# Fitting a Two-Helix Minibinder to a Jujube Protein

The starting design is a 69-residue minibinder that lays two helices against the UPF0481 protein At3g47200-like from Ziziphus jujuba. Nothing here is measured: all structures and binding effects are a model's predictions.

Target sequence, possibly a single domain: MGEKKACPDEAIIIDIPEDLEPDLNSTCWIHRVPRKLRQVHEAAYTPQLISIGPLHYDEPKLNAMEQHKTKYHDQFWKRDFSKHIRENDIRDFIEEGARRERIWCSYAGSFELMNNRDMFFRVILRDVSFIFELFLRSYEHVLDNNDKPEEMKKDIQDYILRTPWLRKAVELDLIMLENQLSYFIFTELFDFILKKQPENQGNMNIPPYLSKHWKESESHDFFIRITCEFFIDYYRNGKATIKKPGEVELQQLNKIKHFTDLNKFAFSDDLL

Starting binder: MSLRSYFRFRLFLRLEAIKEMEEHLKEELEELDEDDDDDEEPPEEAKLAKELLKRFKKIKKDLKKALKR

In silico complex, binder last:
């Protein structure tokens, strides 16, 4: 006997893209985990601490980090290279017609924020800014301690990053498929911010580690580098040493669609 | 990579990360209990850590079952 038939009396609960609706275009790659897998192990596939993006927005169990996201957002927009940018300029950038459609089309299904454009913008802005600030703090700490003897290394002061269980919990949630923003949002917004520098003050506001990329941002994506540095311990089984990706790895990484795609770092092409 | 292999690999990575995080949570909660055995309300951080430990213990159990199949 082959497959069991789906009868009206025995409804199949599979109603999400599994193998049945592969007609999604190449831009619809953020989706809920297939229902059969999700039903068995829902908590394994969903965020437990922090919500990023629209799919788990406003869930009560994820509210603990909302105030922290606001604090990180506020600090990011106080940085010398970002503080002069007005919110209306950011809104115009994100809500530009083609970009808005790309953001919406990144999700395979519907979600409640689709009907509230202002709240959707605020969720994106808050969550992207939180990630920018978190990744920058992590990267700056690595740079400050790079190649120093252990006795000269300074402890990180950031609330999340100094608290190992909290850092790991945030890290775990940031790579959940249902907890994603499309990667291009990060790179395009970061590039927008860097290009908004006043010409007569360009390098004065830019941190030294960023300045060589500021005018060459299209050739080397600084954001992909700090992303890799943030997640490297997760994929390298907790090694303390931070290693830089090579040029070949950077080329492959520029093709990711979201942070979940970073899995390709953990395995050679032989495994894939 | 097949869809099944992809999700199994992700479960494996999550299980290993949860084991590490659980150890850090237990250590943090032991330190807080030593300082907070008075009548004081526990700090919000301690409440969050206890809640996460409870959630992750359940997830760890479910993940171990899933990976044995």
């Amino acid at each position: 006997m082959g497959e069991k038939k789906a009868c009206p009396d025995e409804a199949i609960i599979i109603d999400i893209p599994e193998d049945l609706e592969p007609d999604l275009n190449s831009t619809c790659w953020i989706h809920r985990v297939p229902r059969k897998l999700r039903q068995v192990h829902e908590a394994a596939y969903t965020p437990q601490l922090i919500s990023i993006g629209p799919l788990h927005y406003d869930e009560p169990k994820l509210n603990a980090m909302e105030q922290h996201k606001t604090k990180y957002h506020d600090q990011f927009w106080k940085r010398d290279f970002s503080k002069h940018i007005r919110e209306n300029d950011i809104r115009d950038f994100i809500e530009e017609g083609a970009r808005r459609e790309r953001i919406w089309c990144s999700y395979a299904g519907s979600f409640e924020l689709m009907n509230n454009r202002d709240m959707f913008f605020r969720v994106i802005l808050r969550d992207v800014s939180f990630i920018f600030e978190l990744f920058l703090r992590s990267y700056e700490h690595v740079l400050d301690n790079n190649d120093k003897p252990e006795e000269m290394k300074k402890d990180i002061q950031d609330y999340i990053l100094r608290t190992p269980w909290l850092r790991k919990a945030v890290e775990l949630d940031l790579i959940m498929l249902e907890n994603q923003l499309s990667y291009f949002i990060f790179t395009e917004l970061f590039d927008f911010i860097l290009k908004k520098q006043p010409e007569n003050q360009g390098n004065m506001n830019i941190p030294p580690y960023l300045s060589k990329h500021w005018k060459e941002s299209e050739s080397h994506d600084f954001f992909i580098r700090i992303t890799c540095e943030f997640f490297i311990d997760y994929y390298r089984n907790g090694k303390a040493t931070i290693k830089k990706p090579g040029e070949v790895e950077l080329q492959q990484l520029n093709k990711i669609k979201h942070f979940t795609d970073l899995n390709k770092f953990a395995f050679s092409d032989d495994l894939l | 990579m097949s869809l099944r292999s992809y999700f199994r690999f992700r479960l494996f990575l999550r299980l290993e990360a949860i084991k590490e995080m659980e150890e850090h949570l237990k250590e943090e909660l032991e330190e807080l209990d030593e300082d907070d055995d008075d009548d004081e309300e526990p700090p919000e951080e301690a409440k969050l850590a206890k809640e996460l430990l409870k959630r992750f213990k359940k997830i760890k159990k479910d993940l171990k079952k899933a990976l044995k199949r």

The binder's first helix runs from the target's Phe267 past Tyr234 to Trp165, with binder Arg14 hydrogen-bonding to the target backbone. The second helix returns along target Leu49 and Gln48 toward His41. Side chains from both helices gather around target Trp165.

Each round makes one or two replacements in the template, the best binder so far.

## Round 1

Problem: What does Leu11Tyr do in the first helix?

Solution: It ranks far better and becomes the template. Leucine only rests against target Tyr45, whereas tyrosine hydrogen-bonds to it and touches target Ala44. A ring tipped with a hydroxyl seems to suit this partly polar spot.

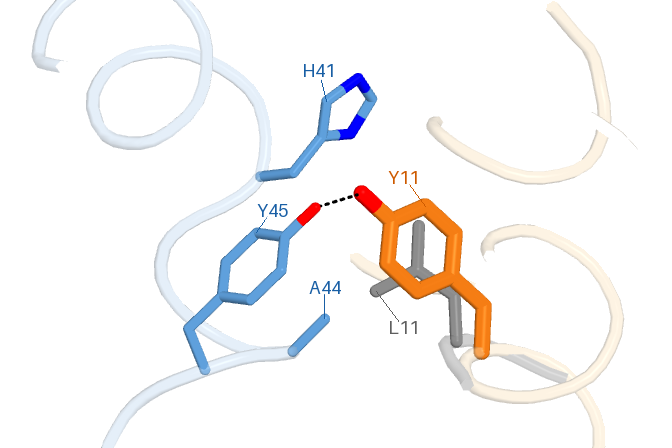
Leu11Tyr, with the old side chain in gray, the new in orange, and target His41, Ala44 and Tyr45 in blue. Each close-up shows one of several predicted models, with close polar atoms joined by dashes; a bond that most other predictions lack is treated as absent in the text.

## Round 2

Problem: How does Glu28Gln, which removes a first-helix charge, fare?

Solution: It is predicted to bind worse and is dropped. Glutamine keeps glutamate's contact with target Trp165 and adds a hydrogen bond to it. However, binder Glu20 loses its hydrogen bond to target Asn237, which may outweigh the gain.

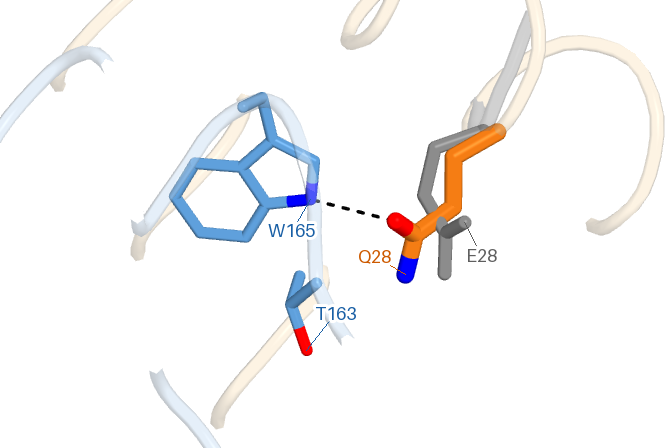
Glu28Gln beside target Thr163 and Trp165, with the old binder overlaid on the new pose.

## Round 3

Problem: What if Arg4Thr accompanies Glu28Gln in the first helix?

Solution: The pair ranks worse, so the template stays. Neither residue at binder position 4 holds a lasting contact with the target. Gln28 again hydrogen-bonds to target Trp165, while binder Glu45 slips off that ring.

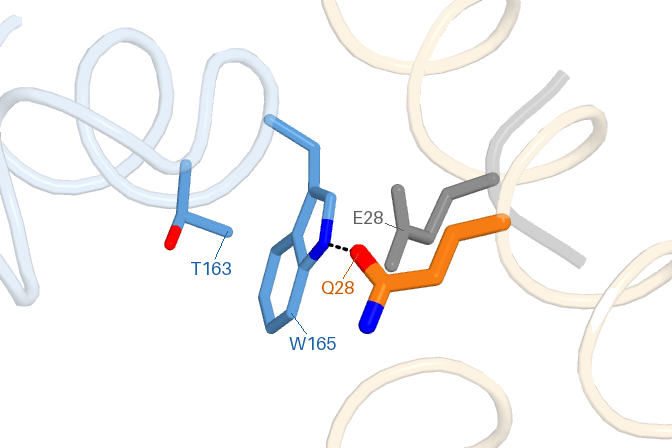
Glu28Gln near target Thr163 and Trp165.

## Round 4

Problem: What comes of enlarging one residue on each helix, with Leu25Trp and Ala49Ile?

Solution: Predicted binding is far worse, and both are discarded. The original residues both touch target Trp165, and the variant cannot be placed reliably. Crowding around that ring is plausible, though either replacement could be responsible.

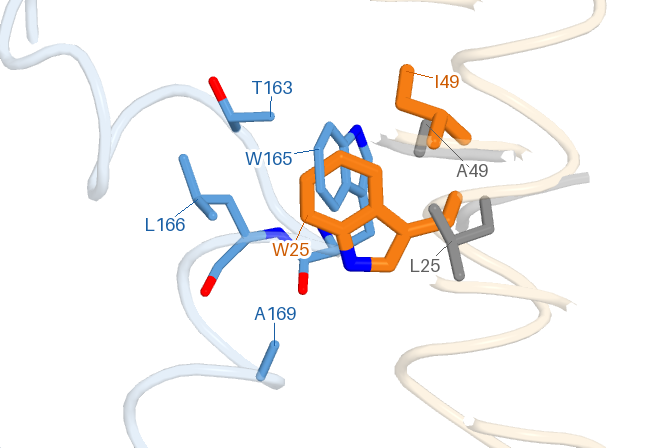
Leu25Trp and Ala49Ile overlaid on the template's pose, with target Thr163, Trp165, Leu166 and Ala169.

## Round 5

Problem: How do Ala17Val in the first helix and Ala66Leu in the second perform?

Solution: Together they rank better and enter the template. Valine keeps alanine's contacts with target Leu172 and Tyr234 and adds Asn237. Where Ala66 only grazes target His41, leucine lies against both His41 and Tyr45. Each larger hydrophobic side chain may fill spare room, but their contributions cannot be separated.

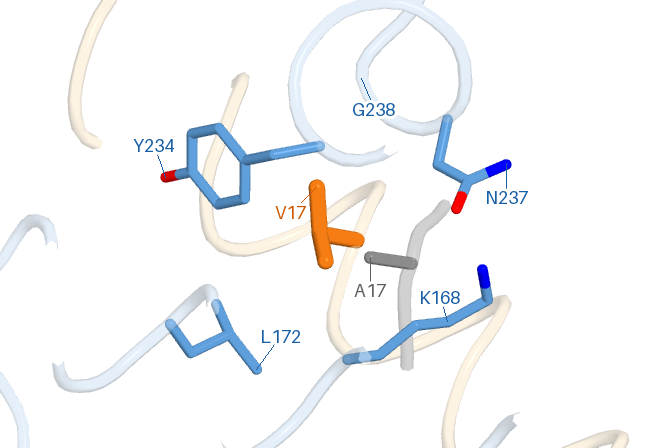
Ala17Val among target Lys168, Leu172, Tyr234, Asn237 and Gly238.

## Round 6

Problem: What is the effect of shortening a first-helix side chain with Glu20Ser?

Solution: The ranking hardly moves, and the template keeps glutamate. Both residues touch target Lys168 and Asn237. Serine adds a hydrogen bond to Asn237, perhaps offset by giving up a negative charge near the lysine.

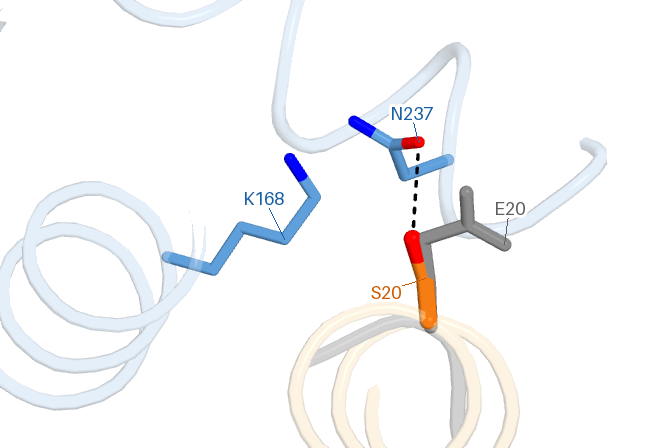
Glu20Ser with target Lys168 and Asn237.

## Round 7

Problem: What happens when Glu28Gln is paired with Arg69Leu at the binder's tail?

Solution: This combination is expected to hurt greatly and is set aside. Gln28 adds its hydrogen bond to target Trp165, and binder Glu45 again loses touch with that ring. Position 69 has no stable target partner before or after, so the contacts do not explain the size of the drop.

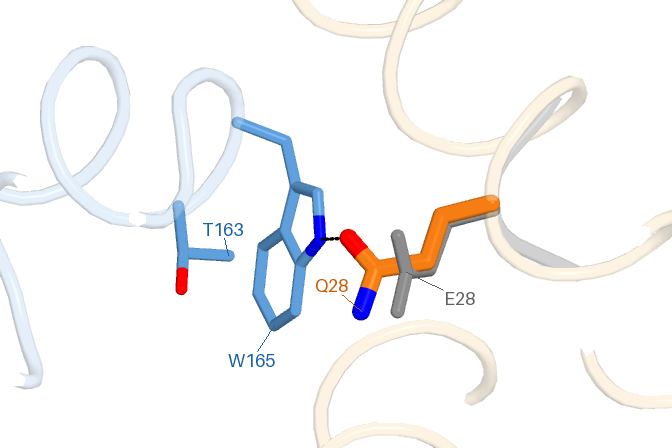
Glu28Gln alongside target Thr163 and Trp165.

## Round 8

Problem: How does the first helix take Tyr6Met with Glu28Asn?

Solution: The variant ranks worse and is not kept. Tyrosine spans target Asn263, Lys264 and Phe267, while methionine reaches only Lys264. Asn28, like glutamate, touches target Trp165. Losing the broad aromatic surface may matter, although neither replacement is tested alone.

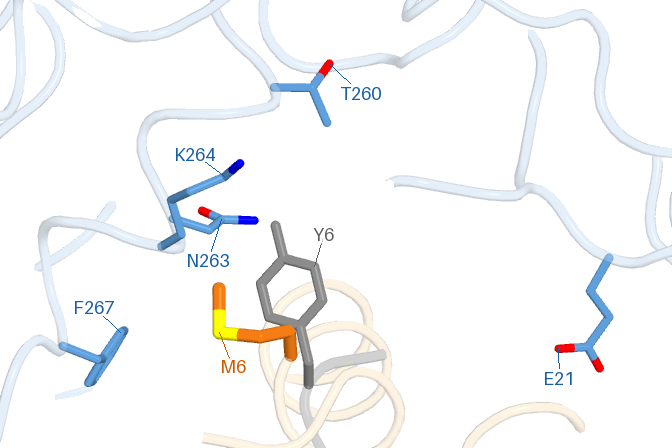
Tyr6Met with target Glu21, Thr260, Asn263, Lys264 and Phe267.

## Round 9

Problem: What do Leu48Val and Arg55Gln do in the second helix?

Solution: The design is predicted to bind far worse, leaving the template unchanged. Leu48 normally sits against target Leu49 and Trp165, and Arg55 hydrogen-bonds to the target backbone at Gln48 and Lys61. The shorter side chains may not reach these partners, but the variant's placement is too uncertain to tell.

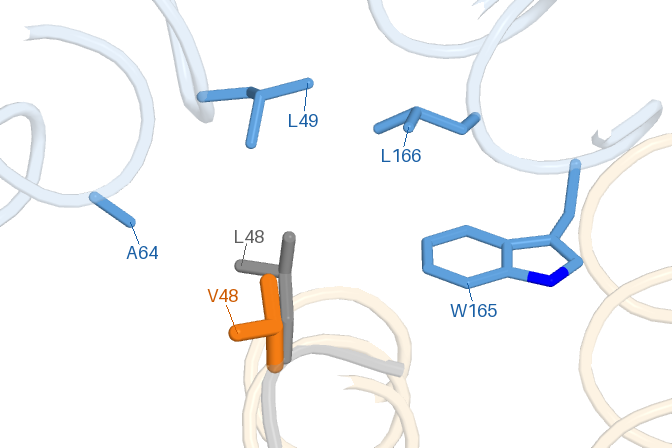
Leu48Val overlaid on the template's pose, with target Leu49, Ala64, Trp165 and Leu166.

## Round 10

Problem: How does Glu28Gln behave alone on the current template?

Solution: It ranks about level, and glutamate stays. The hydrogen bond to target Trp165 returns, while binder Phe7 loses contact with target Leu20. Because round 7 uses this same template, its large drop points to Arg69Leu, alone or in combination with Gln28.

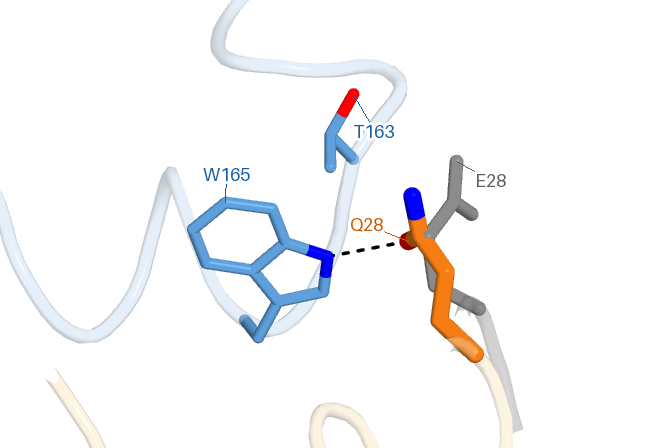
Glu28Gln next to target Thr163 and Trp165.

## Round 11

Problem: What follows from Asp62Asn in the second helix and Arg69Asn at the tail?

Solution: The pair ranks far worse and is dropped. In the template, Asp62 touches target His41 and Arg69 has no regular partner. The variant has no dependable pose, so it is unclear which of the two lost charges, if either, matters.

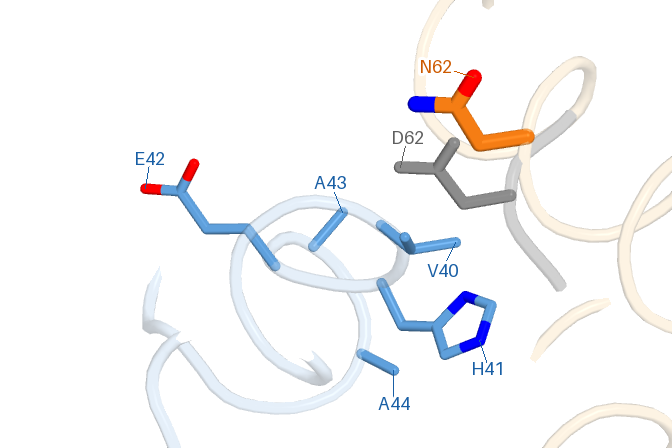
Asp62Asn with target Val40, His41, Glu42, Ala43 and Ala44.

## Round 12

Problem: What if two earlier positions change again, through Tyr11Met and Leu66His?

Solution: These replacements are expected to hurt badly, so the template stands. Methionine touches target Tyr45 but lacks tyrosine's hydrogen bond to it. The more polar histidine only brushes target His41 and Tyr45, where leucine makes fuller contact. Binder Arg10 also loses its salt bridge with target Glu21, and all three losses may contribute.

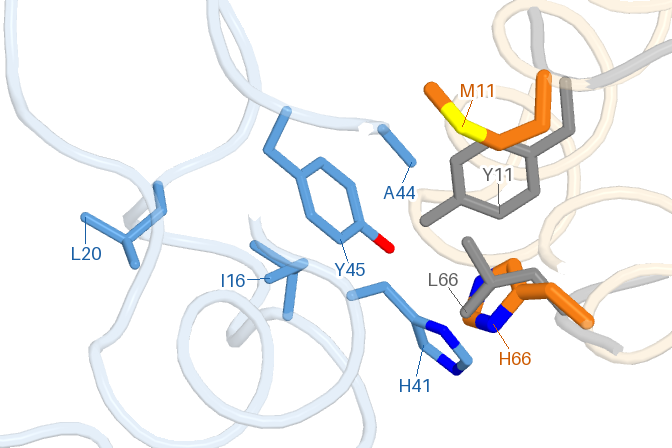
Leu66His and Tyr11Met with target Ile16, Leu20, His41, Ala44 and Tyr45.

## Round 13

Problem: How does Leu48Ile, a change of branching in the second helix, fare?

Solution: It ranks worse, and leucine remains. Isoleucine still meets target Trp165 but trades Leu49 for Ala64. Binder His24 also loses target Pro164 and Trp165, though binder Glu44 gains hydrogen bonds. Since the two side chains are equal in size, shape appears to matter here.

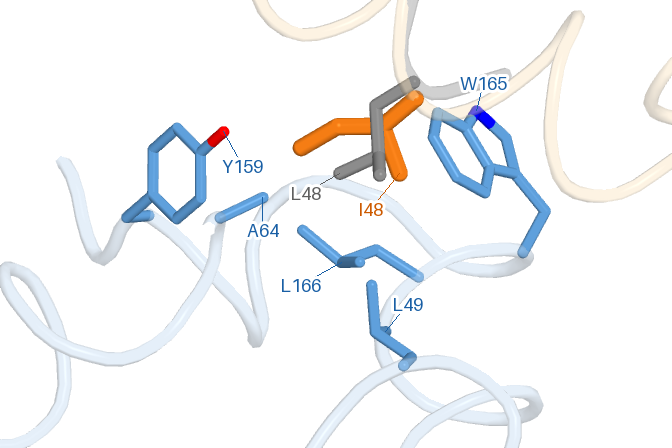
Leu48Ile among target Leu49, Ala64, Tyr159, Trp165 and Leu166.

## Round 14

Problem: What does Arg69Tyr do at the tail?

Solution: Predicted binding is essentially unchanged, and arginine stays. Neither side chain engages the target consistently. The positive charge therefore seems dispensable, and its loss alone is unlikely to explain rounds 7 and 11.

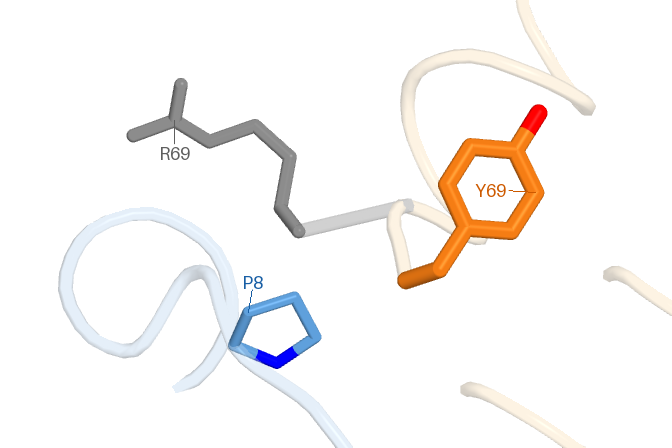
Arg69Tyr and target Pro8, with the old binder overlaid on the new pose.

## Round 15

Problem: How does the second helix respond to Leu52Met with Ile59Val?

Solution: The pair is expected to help and joins the template. Flexible methionine keeps leucine's contacts with target Leu49 and Trp165 and also reaches Gln48. The smaller valine retains target Ala43 and Gln48 but releases Ala44. Binder Asp62 gains a hydrogen bond to the backbone of target Ala43, and binder Glu28 gains one to target Trp165. Together the replacements may let the binder settle more snugly.

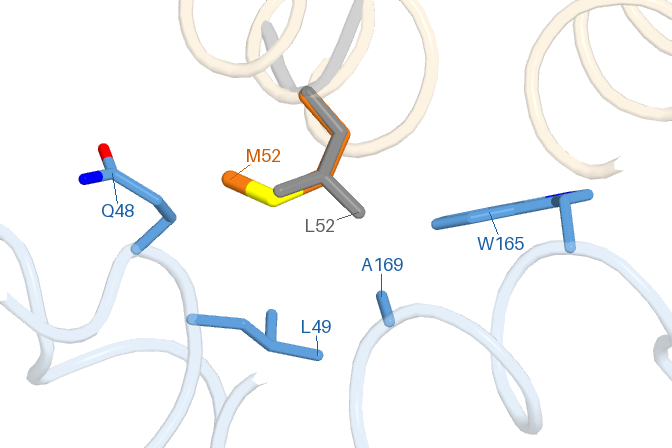
Leu52Met with target Gln48, Leu49, Trp165 and Ala169.

## Round 16

Problem: What does a new negative charge, His24Asp, bring to the first helix?

Solution: It ranks about the same and is not adopted. Aspartate preserves histidine's contacts with target Pro164 and Trp165 and turns the Lys168 contact into a salt bridge. The cost of pulling charged groups out of water may cancel that gain.

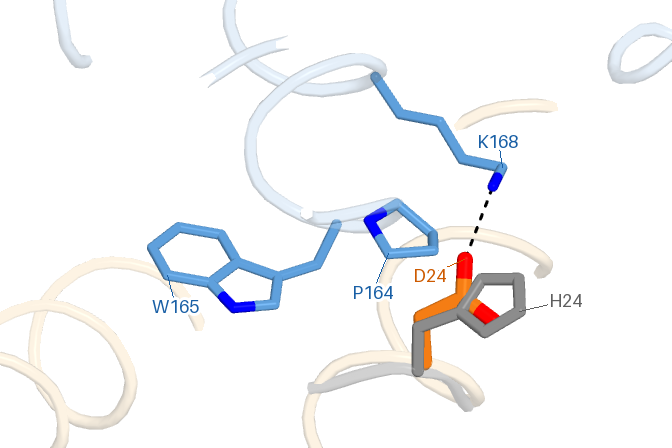
His24Asp with target Pro164, Trp165 and Lys168.

## What this target wants

The best design comes from round 15 and carries Leu11Tyr, Ala17Val, Leu52Met, Ile59Val and Ala66Leu. It ranks far better than the start, and its interface is predicted with confidence.

Final binder: MSLRSYFRFRYFLRLEVIKEMEEHLKEELEELDEDDDDDEEPPEEAKLAKEMLKRFKKVKKDLKKLLKR

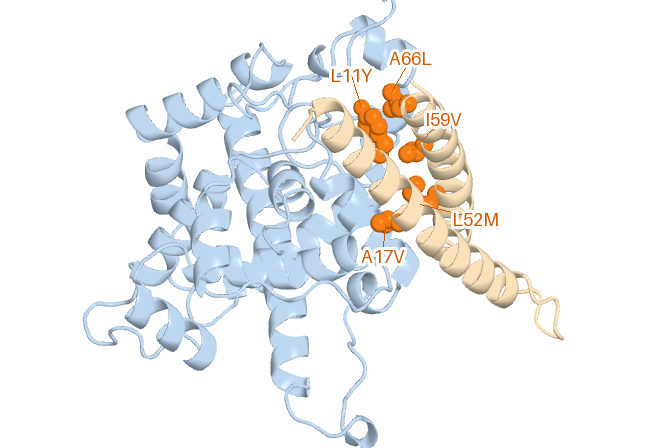
The final complex, with the target in pale blue, the binder in pale orange, and side chains that differ from the start as orange spheres.

The predictions most clearly favor tyrosine at binder position 11, which ends up hydrogen-bonded to target Glu21 and Tyr45. They also favor moderately sized hydrophobic residues, supported as pairs: Val17 with Leu66, and Met52 with Val59.

In the modelled interface, binder Met21, Leu25, Leu48, Ala49 and Met52 form a nonpolar cradle for target Trp165. Binder Tyr6 and Phe9 cover target Phe267, and binder Arg10 pairs with target Glu21. The binder's charged Arg14, Arg55 and Asp62 hydrogen-bond to the target backbone.

The predictions disfavor enlarging binder positions 25 and 49 together, or branching close to the backbone at 48. Paired replacements that remove Tyr6, Arg55 or Asp62 also rank worse, so those residues are safer kept. Extra polar bonds from replacements at 20, 24 and 28 bring no predicted gain. Overall, the predictions favor a close fit around target Trp165 and a hydrogen-bonding aromatic ring beside target Tyr45.